Side-chain chemistry at a minibinder interface with HutD

The target, the histidine utilization protein HutD from Caballeronia, presents a site of strands and loops where charged groups and exposed backbone lie beside nonpolar side chains. A binder must cover the nonpolar surface while replacing the hydrogen bonds that polar groups make with water. All structures and binding outcomes here come from computation, with nothing measured in the laboratory.

Target sequence: MNVSVIRGADLVASPWKNGGGITREVAARADAWRVSIAEIDRPGPFSRFDGIDRVLVLLDGAGLTLGEHAVTRVFDTARFAGETPVEARLTDDPVRVFNVMTHRDAAHASVDCWRSPASRIVAAESVLLHCAQGSLDVRVGRTRFTLAKMDTLRIDAARGVDVDVDIQGDGVLLCASLDTRGQS

Starting binder, a helical protein of 91 residues: MTIKEKAEKFAELFANPETTQEEAKEYLKQFPKDEQYLVAVEYMVMLVKENIKNPGEDAEKAIDYIYDRAEEYAAENDESSLWQLLSLIDP

A model of the two together, with the target as the first chain:
Amino acid sequence: MNVSVIRGADLVASPWKNGGGITREVAARADAWRVSIAEIDRPGPFSRFDGIDRVLVLLDGAGLTLGEHAVTRVFDTARFAGETPVEARLTDDPVRVFNVMTHRDAAHASVDCWRSPASRIVAAESVLLHCAQGSLDVRVGRTRFTLAKMDTLRIDAARGVDVDVDIQGDGVLLCASLDTRGQS
Amino acid sequence: MTIKEKAEKFAELFANPETTQEEAKEYLKQFPKDEQYLVAVEYMVMLVKENIKNPGEDAEKAIDYIYDRAEEYAAENDESSLWQLLSLIDP
């Protein structure tokens, strides 16, 4: 089991080709998945990604629609295929979103919202524990971490091996669980 | 054509809302694989310089990140990794 801290202050902003926002990559596994935080400043079409599944969670702002998906309350979630043409329309102000992309044939992902305090067991090959609101004291096995908003813990373990996670403090954590698809 | 000229043409192609993703992929595929990453990186660097709000340190960090990720993805040397790199600037 390997645990690493990804500090929000160290995330690097990449501007979008259309000038309408930025992406901050949190973590990735080449040819499998990418997790990022996007700031969407203006309405516009999303890029199409053949063979990619997308999960998008509202982190901040008044909301947006993505085609027919209404993402209007913080932690509302949209799931859509990357091939689907999607126009983002903002309800009012810019928004921040938590974005998970998986190569459909290589990986799958789930995203859950944990409100502090909580105790959970995770068992995916890769787990990202993202501090979405407030600040949290997180215990992974026997090790303790303090996360500020935008900080992430990455846990890499064998698939199906249980890892105990306890969170304390005043905050909300998004748990992204990522598994590669079948080796046979 | 130079890498810069190839990247400038890619930028024009990719900015057109009528350009399909397949057309953009076919443009890059016409070049040797090592050049495909060089063209992609040159395009992304041009984009950062054009679109970043606060030039200077923020632009340097973004450009350094692009080079670091390109080196990592080039080791995988496949189409999926190239488009994963390019997705950093896609909404």

Each round is compared with the reference, the best design so far. Mutations are always in the binder.

Round 1 combines Y65L in helix 4 with S81E in helix 5. Tyr65 touches target Val12 and hydrogen-bonds to Glu25, while Ser81 hydrogen-bonds to target Asp31. The pair is predicted to bind worse. Leucine keeps only the Val12 contact, and glutamate brings negative charge near Asp31, which also loses its bonds to binder Ser80 and Gln84. Either mutation could be responsible.

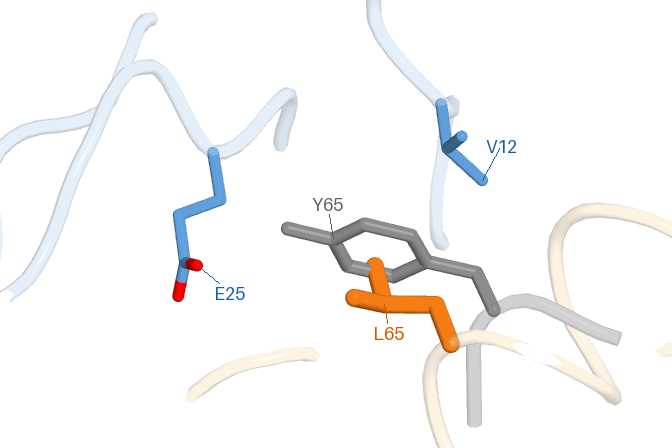
Y65L beside target Val12 and Glu25, with the old side chain gray, the new one orange and target residues blue. Only one of the repeated predictions is pictured each time, with dashes for its possible hydrogen bonds; the text follows the consensus of the predictions, so the two can differ.

Round 2 introduces S80N and S87Y in helix 5. Ser80 hydrogen-bonds to target Asp31; Ser87 bonds to target Arg34 and touches Phe49. Predicted binding is about the same. Asn80 bonds to the Asp31 backbone and reaches His103, while Tyr87 retains Phe49 and the backbone bond to Arg34 but loses the side-chain bond. Gains and losses may cancel, and neither mutation is kept.

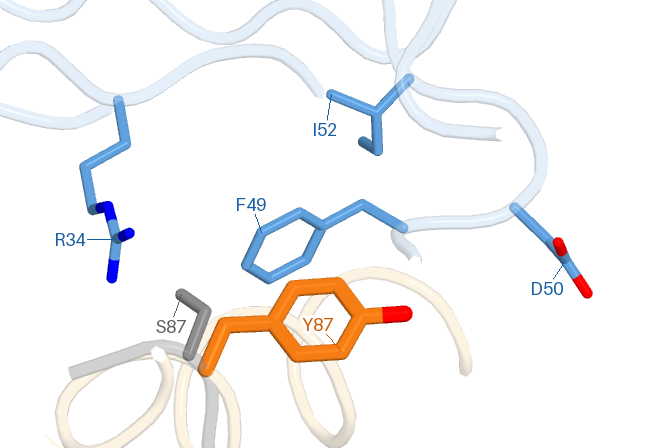
S87Y with target Arg34, Phe49, Asp50 and Ile52.

Round 3 makes N51R in helix 3, where asparagine rests against target Pro15 and hydrogen-bonds to the backbone of Trp16 and Lys17. The mutation is expected to help and enters the reference. Arginine gives up the Trp16 bond, keeps the other contacts and extends to Gly19. Its length probably lets it cover more of this loop while still donating a hydrogen bond.

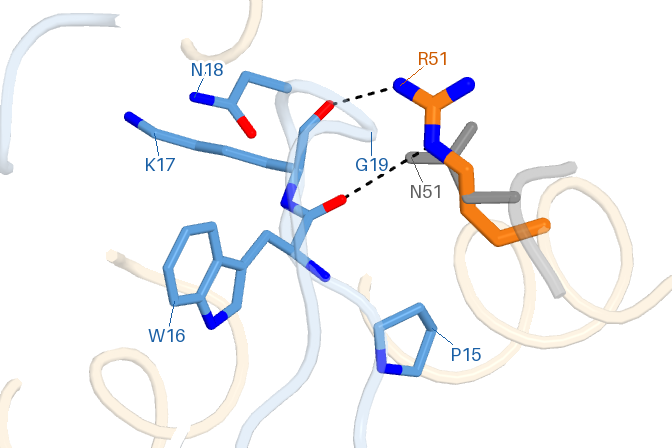
N51R along the target loop from Pro15 to Gly19.

Round 4 pairs L47W in helix 3 with P91E at the C terminus. Leu47 contacts target Lys17; Pro91 lies against target Trp16 and Phe46 and shares a backbone bond with Ser47. The variant is far less likely to bind, by the model, and cannot be placed reliably on the target. Tryptophan may be too bulky, or glutamate too polar for an aromatic pocket, but the two effects cannot be separated.

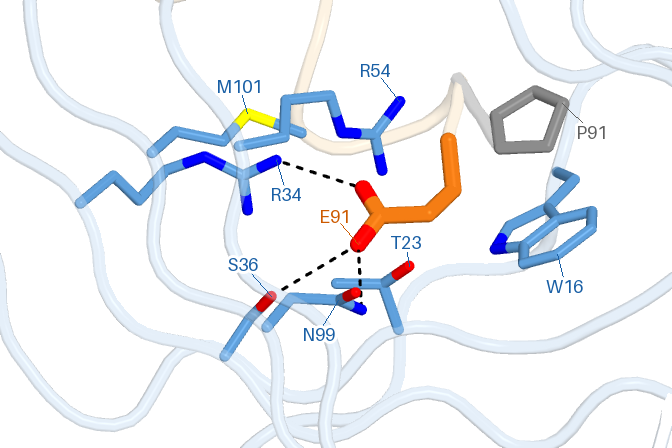
P91E among target residues including Trp16, Arg34 and Arg54.

Round 5 tests F14M in helix 1, where the phenyl ring meets target Lys17. The ranking hardly moves, so Phe14 stays. Methionine only grazes the lysine, and binder Gln84 and Asp90 lose their bond to target His103 and packing against Lys17, respectively. These contacts appear to be dispensable here.

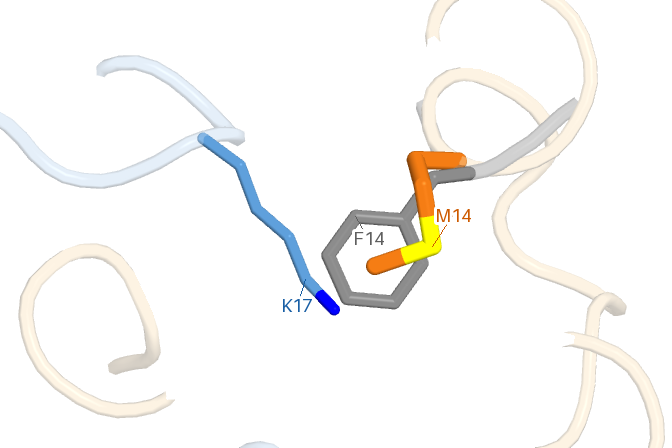
F14M next to target Lys17.

Round 6 makes K61Y in helix 4, replacing a lysine that touches target Val12. The result is a far poorer predicted binder. With no dependable bound arrangement, the cause is uncertain, although a rigid ring might not fit where a flexible lysine does.

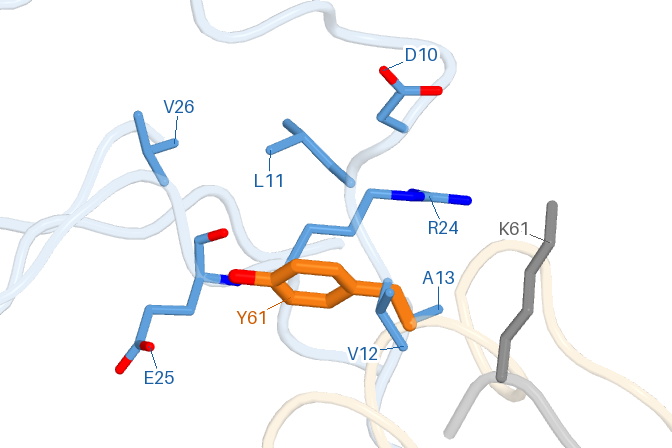
K61Y laid onto the earlier design's pose, near target residues including Val12, Arg24 and Glu25.

Round 7 applies Y65N and S81G to the tyrosine contacting target Val12 and Glu25 and the serine bonded to Asp31. This variant ranks worse. Asn65 reaches only Val12, and Gly81 scarcely meets Asp31. As in round 1, the bonds from both positions to target carboxylates disappear, which suggests that at least one matters even without added charge repulsion. Glycine may also destabilize the helix.

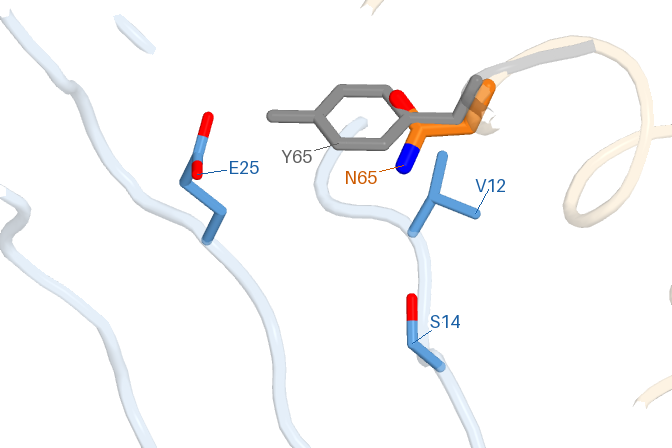
Y65N with target Val12, Ser14 and Glu25.

Round 8 tries F14Y, adding a hydroxyl to the ring beside target Lys17. It is predicted to bind better and becomes the reference. Tyrosine keeps the Lys17 contact, and binder Ser80 settles against target Asp31, while Gln84 and Asp90 lose the same contacts as with methionine. The hydroxyl shows no new bond, so the contacts do not explain the gain.

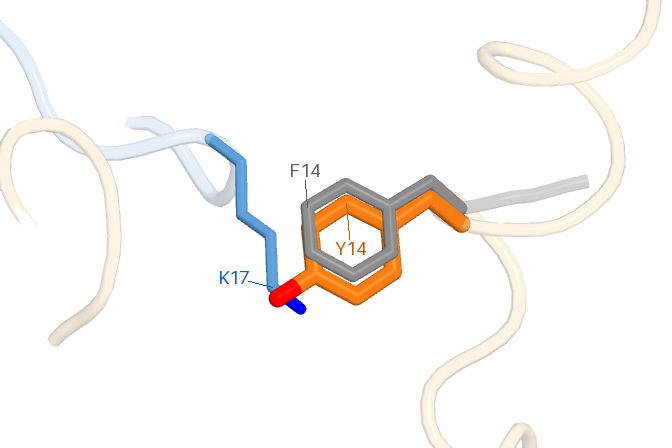
F14Y next to target Lys17.

Round 9 makes R51A, shortening the arginine that touches target Pro15 and Gly19 and bonds to the Lys17 backbone. The mutation is expected to hurt. Alanine retains only Pro15, and neighboring binder Ile52 loses its own contact with that proline. Taken with round 3, this suggests that the position benefits from both reach and a hydrogen-bond donor.

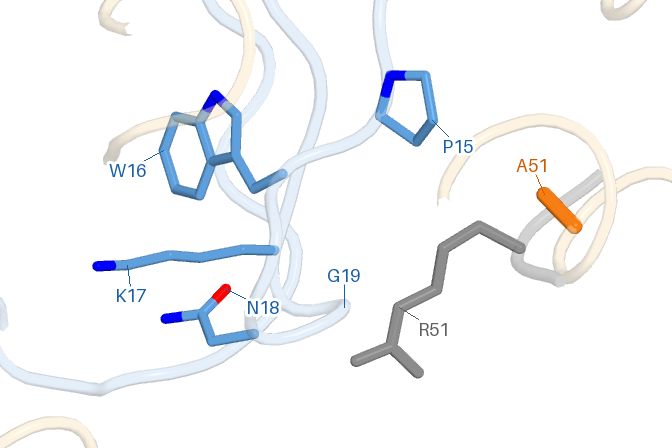
R51A along the target loop from Pro15 to Gly19.

Round 10 combines Y73L in helix 4 with L88S in helix 5, positions that contact target Ala30 and Glu25, respectively. The variant ranks far worse. Leu73 makes no lasting contact with the target, Ser88 bonds to target Ser14 instead, and binder Tyr65 disengages from Glu25. The new polar bond seems a poor exchange for the lost packing, though neither mutation is tested alone.

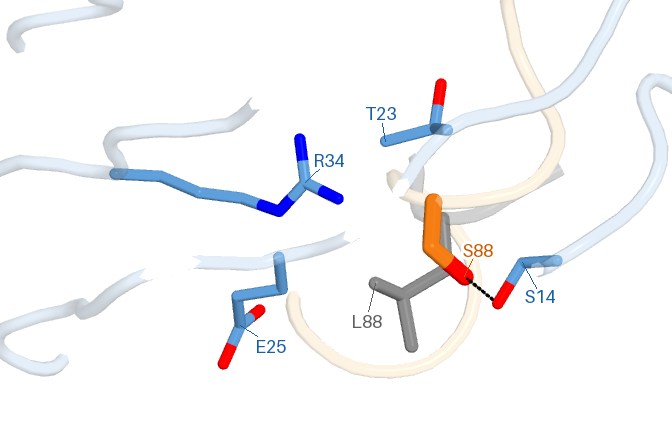
L88S with target Ser14, Thr23, Glu25 and Arg34.

Round 11 introduces I52F in the loop after helix 3 and I89V in helix 5. Ile52 touches target Pro15; Ile89 touches target Lys17 and shares a backbone bond with it. The pair is a better predicted binder, and both mutations join the reference. Phe52 spreads across target Ala13, Pro15 and Ile22, Val89 keeps only the backbone bond, and binder Gln84 regains its bond to His103. Wider nonpolar coverage by the ring is a plausible cause, but valine may contribute.

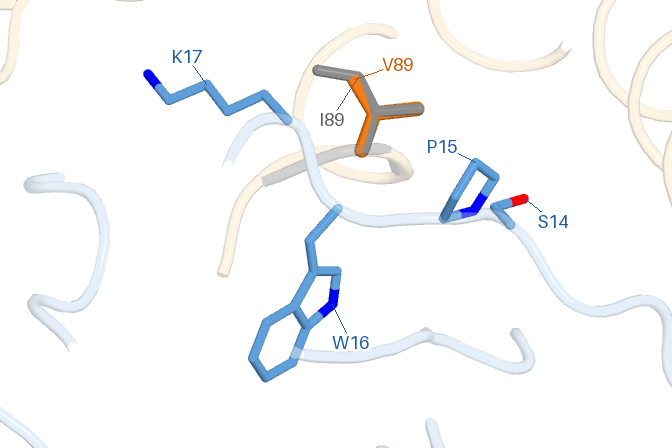
I89V beside target Ser14, Pro15, Trp16 and Lys17.

Round 12 makes D78Q, in the loop before helix 5, together with S80G. Asp78 sits near the like-charged target Asp31, and Ser80 now hydrogen-bonds to Asp31 and His103. Predicted binding is essentially unchanged, and the reference stands. Gln78 lies against Asp31 without repulsion, whereas Gly80 largely loses contact. Charge relief may offset the lost bonds, or both may matter little.

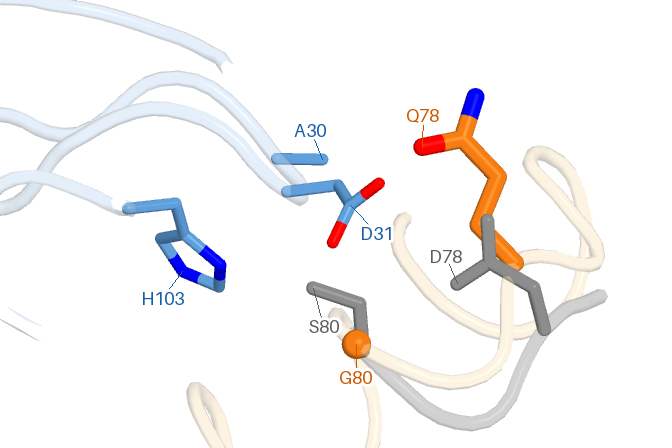
S80G and D78Q near target Ala30, Asp31 and His103.

Round 13 pairs F52L with S87D. Phe52 covers target Ala13, Pro15 and Ile22, while Ser87 bonds to target Arg34 and touches Phe49. By the model, the variant is less likely to bind. Leu52 has no consistent target contact, and Asp87 keeps Phe49 but loses its bonds to Arg34, forming no salt bridge despite the opposite charge. Binder Ser80 and Gln84 also release His103. The result fits a role for the Phe52 ring without isolating it.

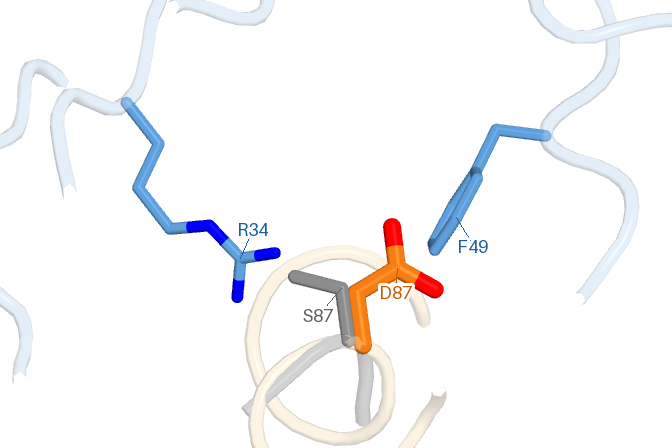
S87D with target Arg34 and Phe49.

Round 14 tests E76Q in helix 4, where glutamate touches target Ala30 and lies near Asp31. The variant ranks about level with the reference and is not kept. Glutamine removes the like charge but only brushes Ala30. As in round 12, neutralizing an acid here brings no net predicted gain, perhaps because water screens the repulsion.

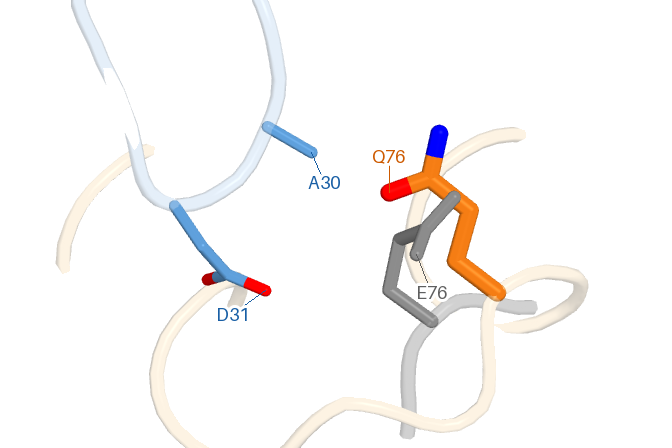
E76Q near target Ala30 and Asp31.

Round 15 combines V48E in helix 3 with Q84K in helix 5. Val48 contacts target Pro15; Gln84 touches target Ala30 and hydrogen-bonds to His103 and the backbone of Arg29, Asp31 and Trp33. The pair is predicted to bind far worse, and no trustworthy complex emerges. Glutamate may bury a charge against proline, and lysine cannot both donate and accept hydrogen bonds as glutamine does. Either could account for the loss.

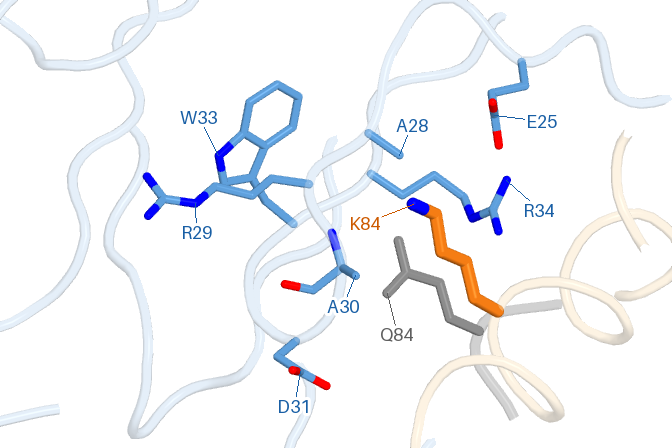
Q84K among target residues including Arg29, Asp31 and Trp33.

The best design overall comes from round 11 and carries F14Y, N51R, I52F and I89V. It ranks far better than the start, with a confidently predicted interface.

Final sequence: MTIKEKAEKFAELYANPETTQEEAKEYLKQFPKDEQYLVAVEYMVMLVKERFKNPGEDAEKAIDYIYDRAEEYAAENDESSLWQLLSLVDP

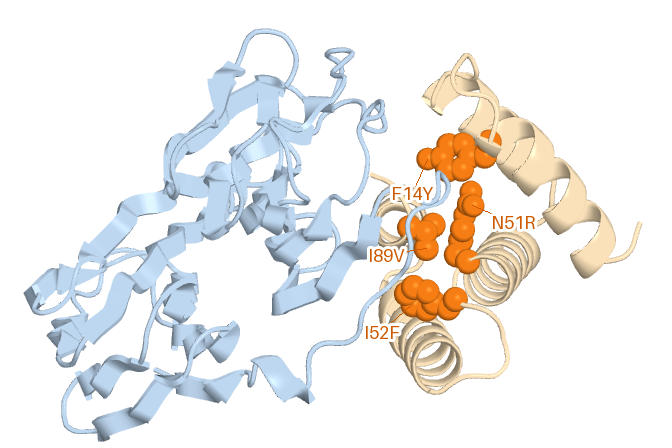
The whole final complex, with the target pale blue, the binder pale orange and side chains that differ from the start as orange spheres.

The predictions favor a binder that closely covers the target stretch from Ala13 to Ile22. Single mutations support a long hydrogen-bond donor at binder position 51, tyrosine at 14, and lysine over tyrosine at 61. Paired mutations suggest an aromatic ring at 52 and nonpolar side chains at 47, 48, 88 and 91. They also favor retaining Tyr65 at target Glu25, Tyr73 at Ala30, Ser81 at Asp31, Gln84 against the target backbone and the backbone bond from position 87 to Arg34. Binder positions 76, 78 and 80 appear tolerant, and removing the acid at 76 or 78 offers no evident predicted benefit. The changes to avoid, by the model, are shortening Arg51, adding a ring at 61 and, less certainly, enlarging Leu47 or placing charges at 48, 81, 84, 87 or 91.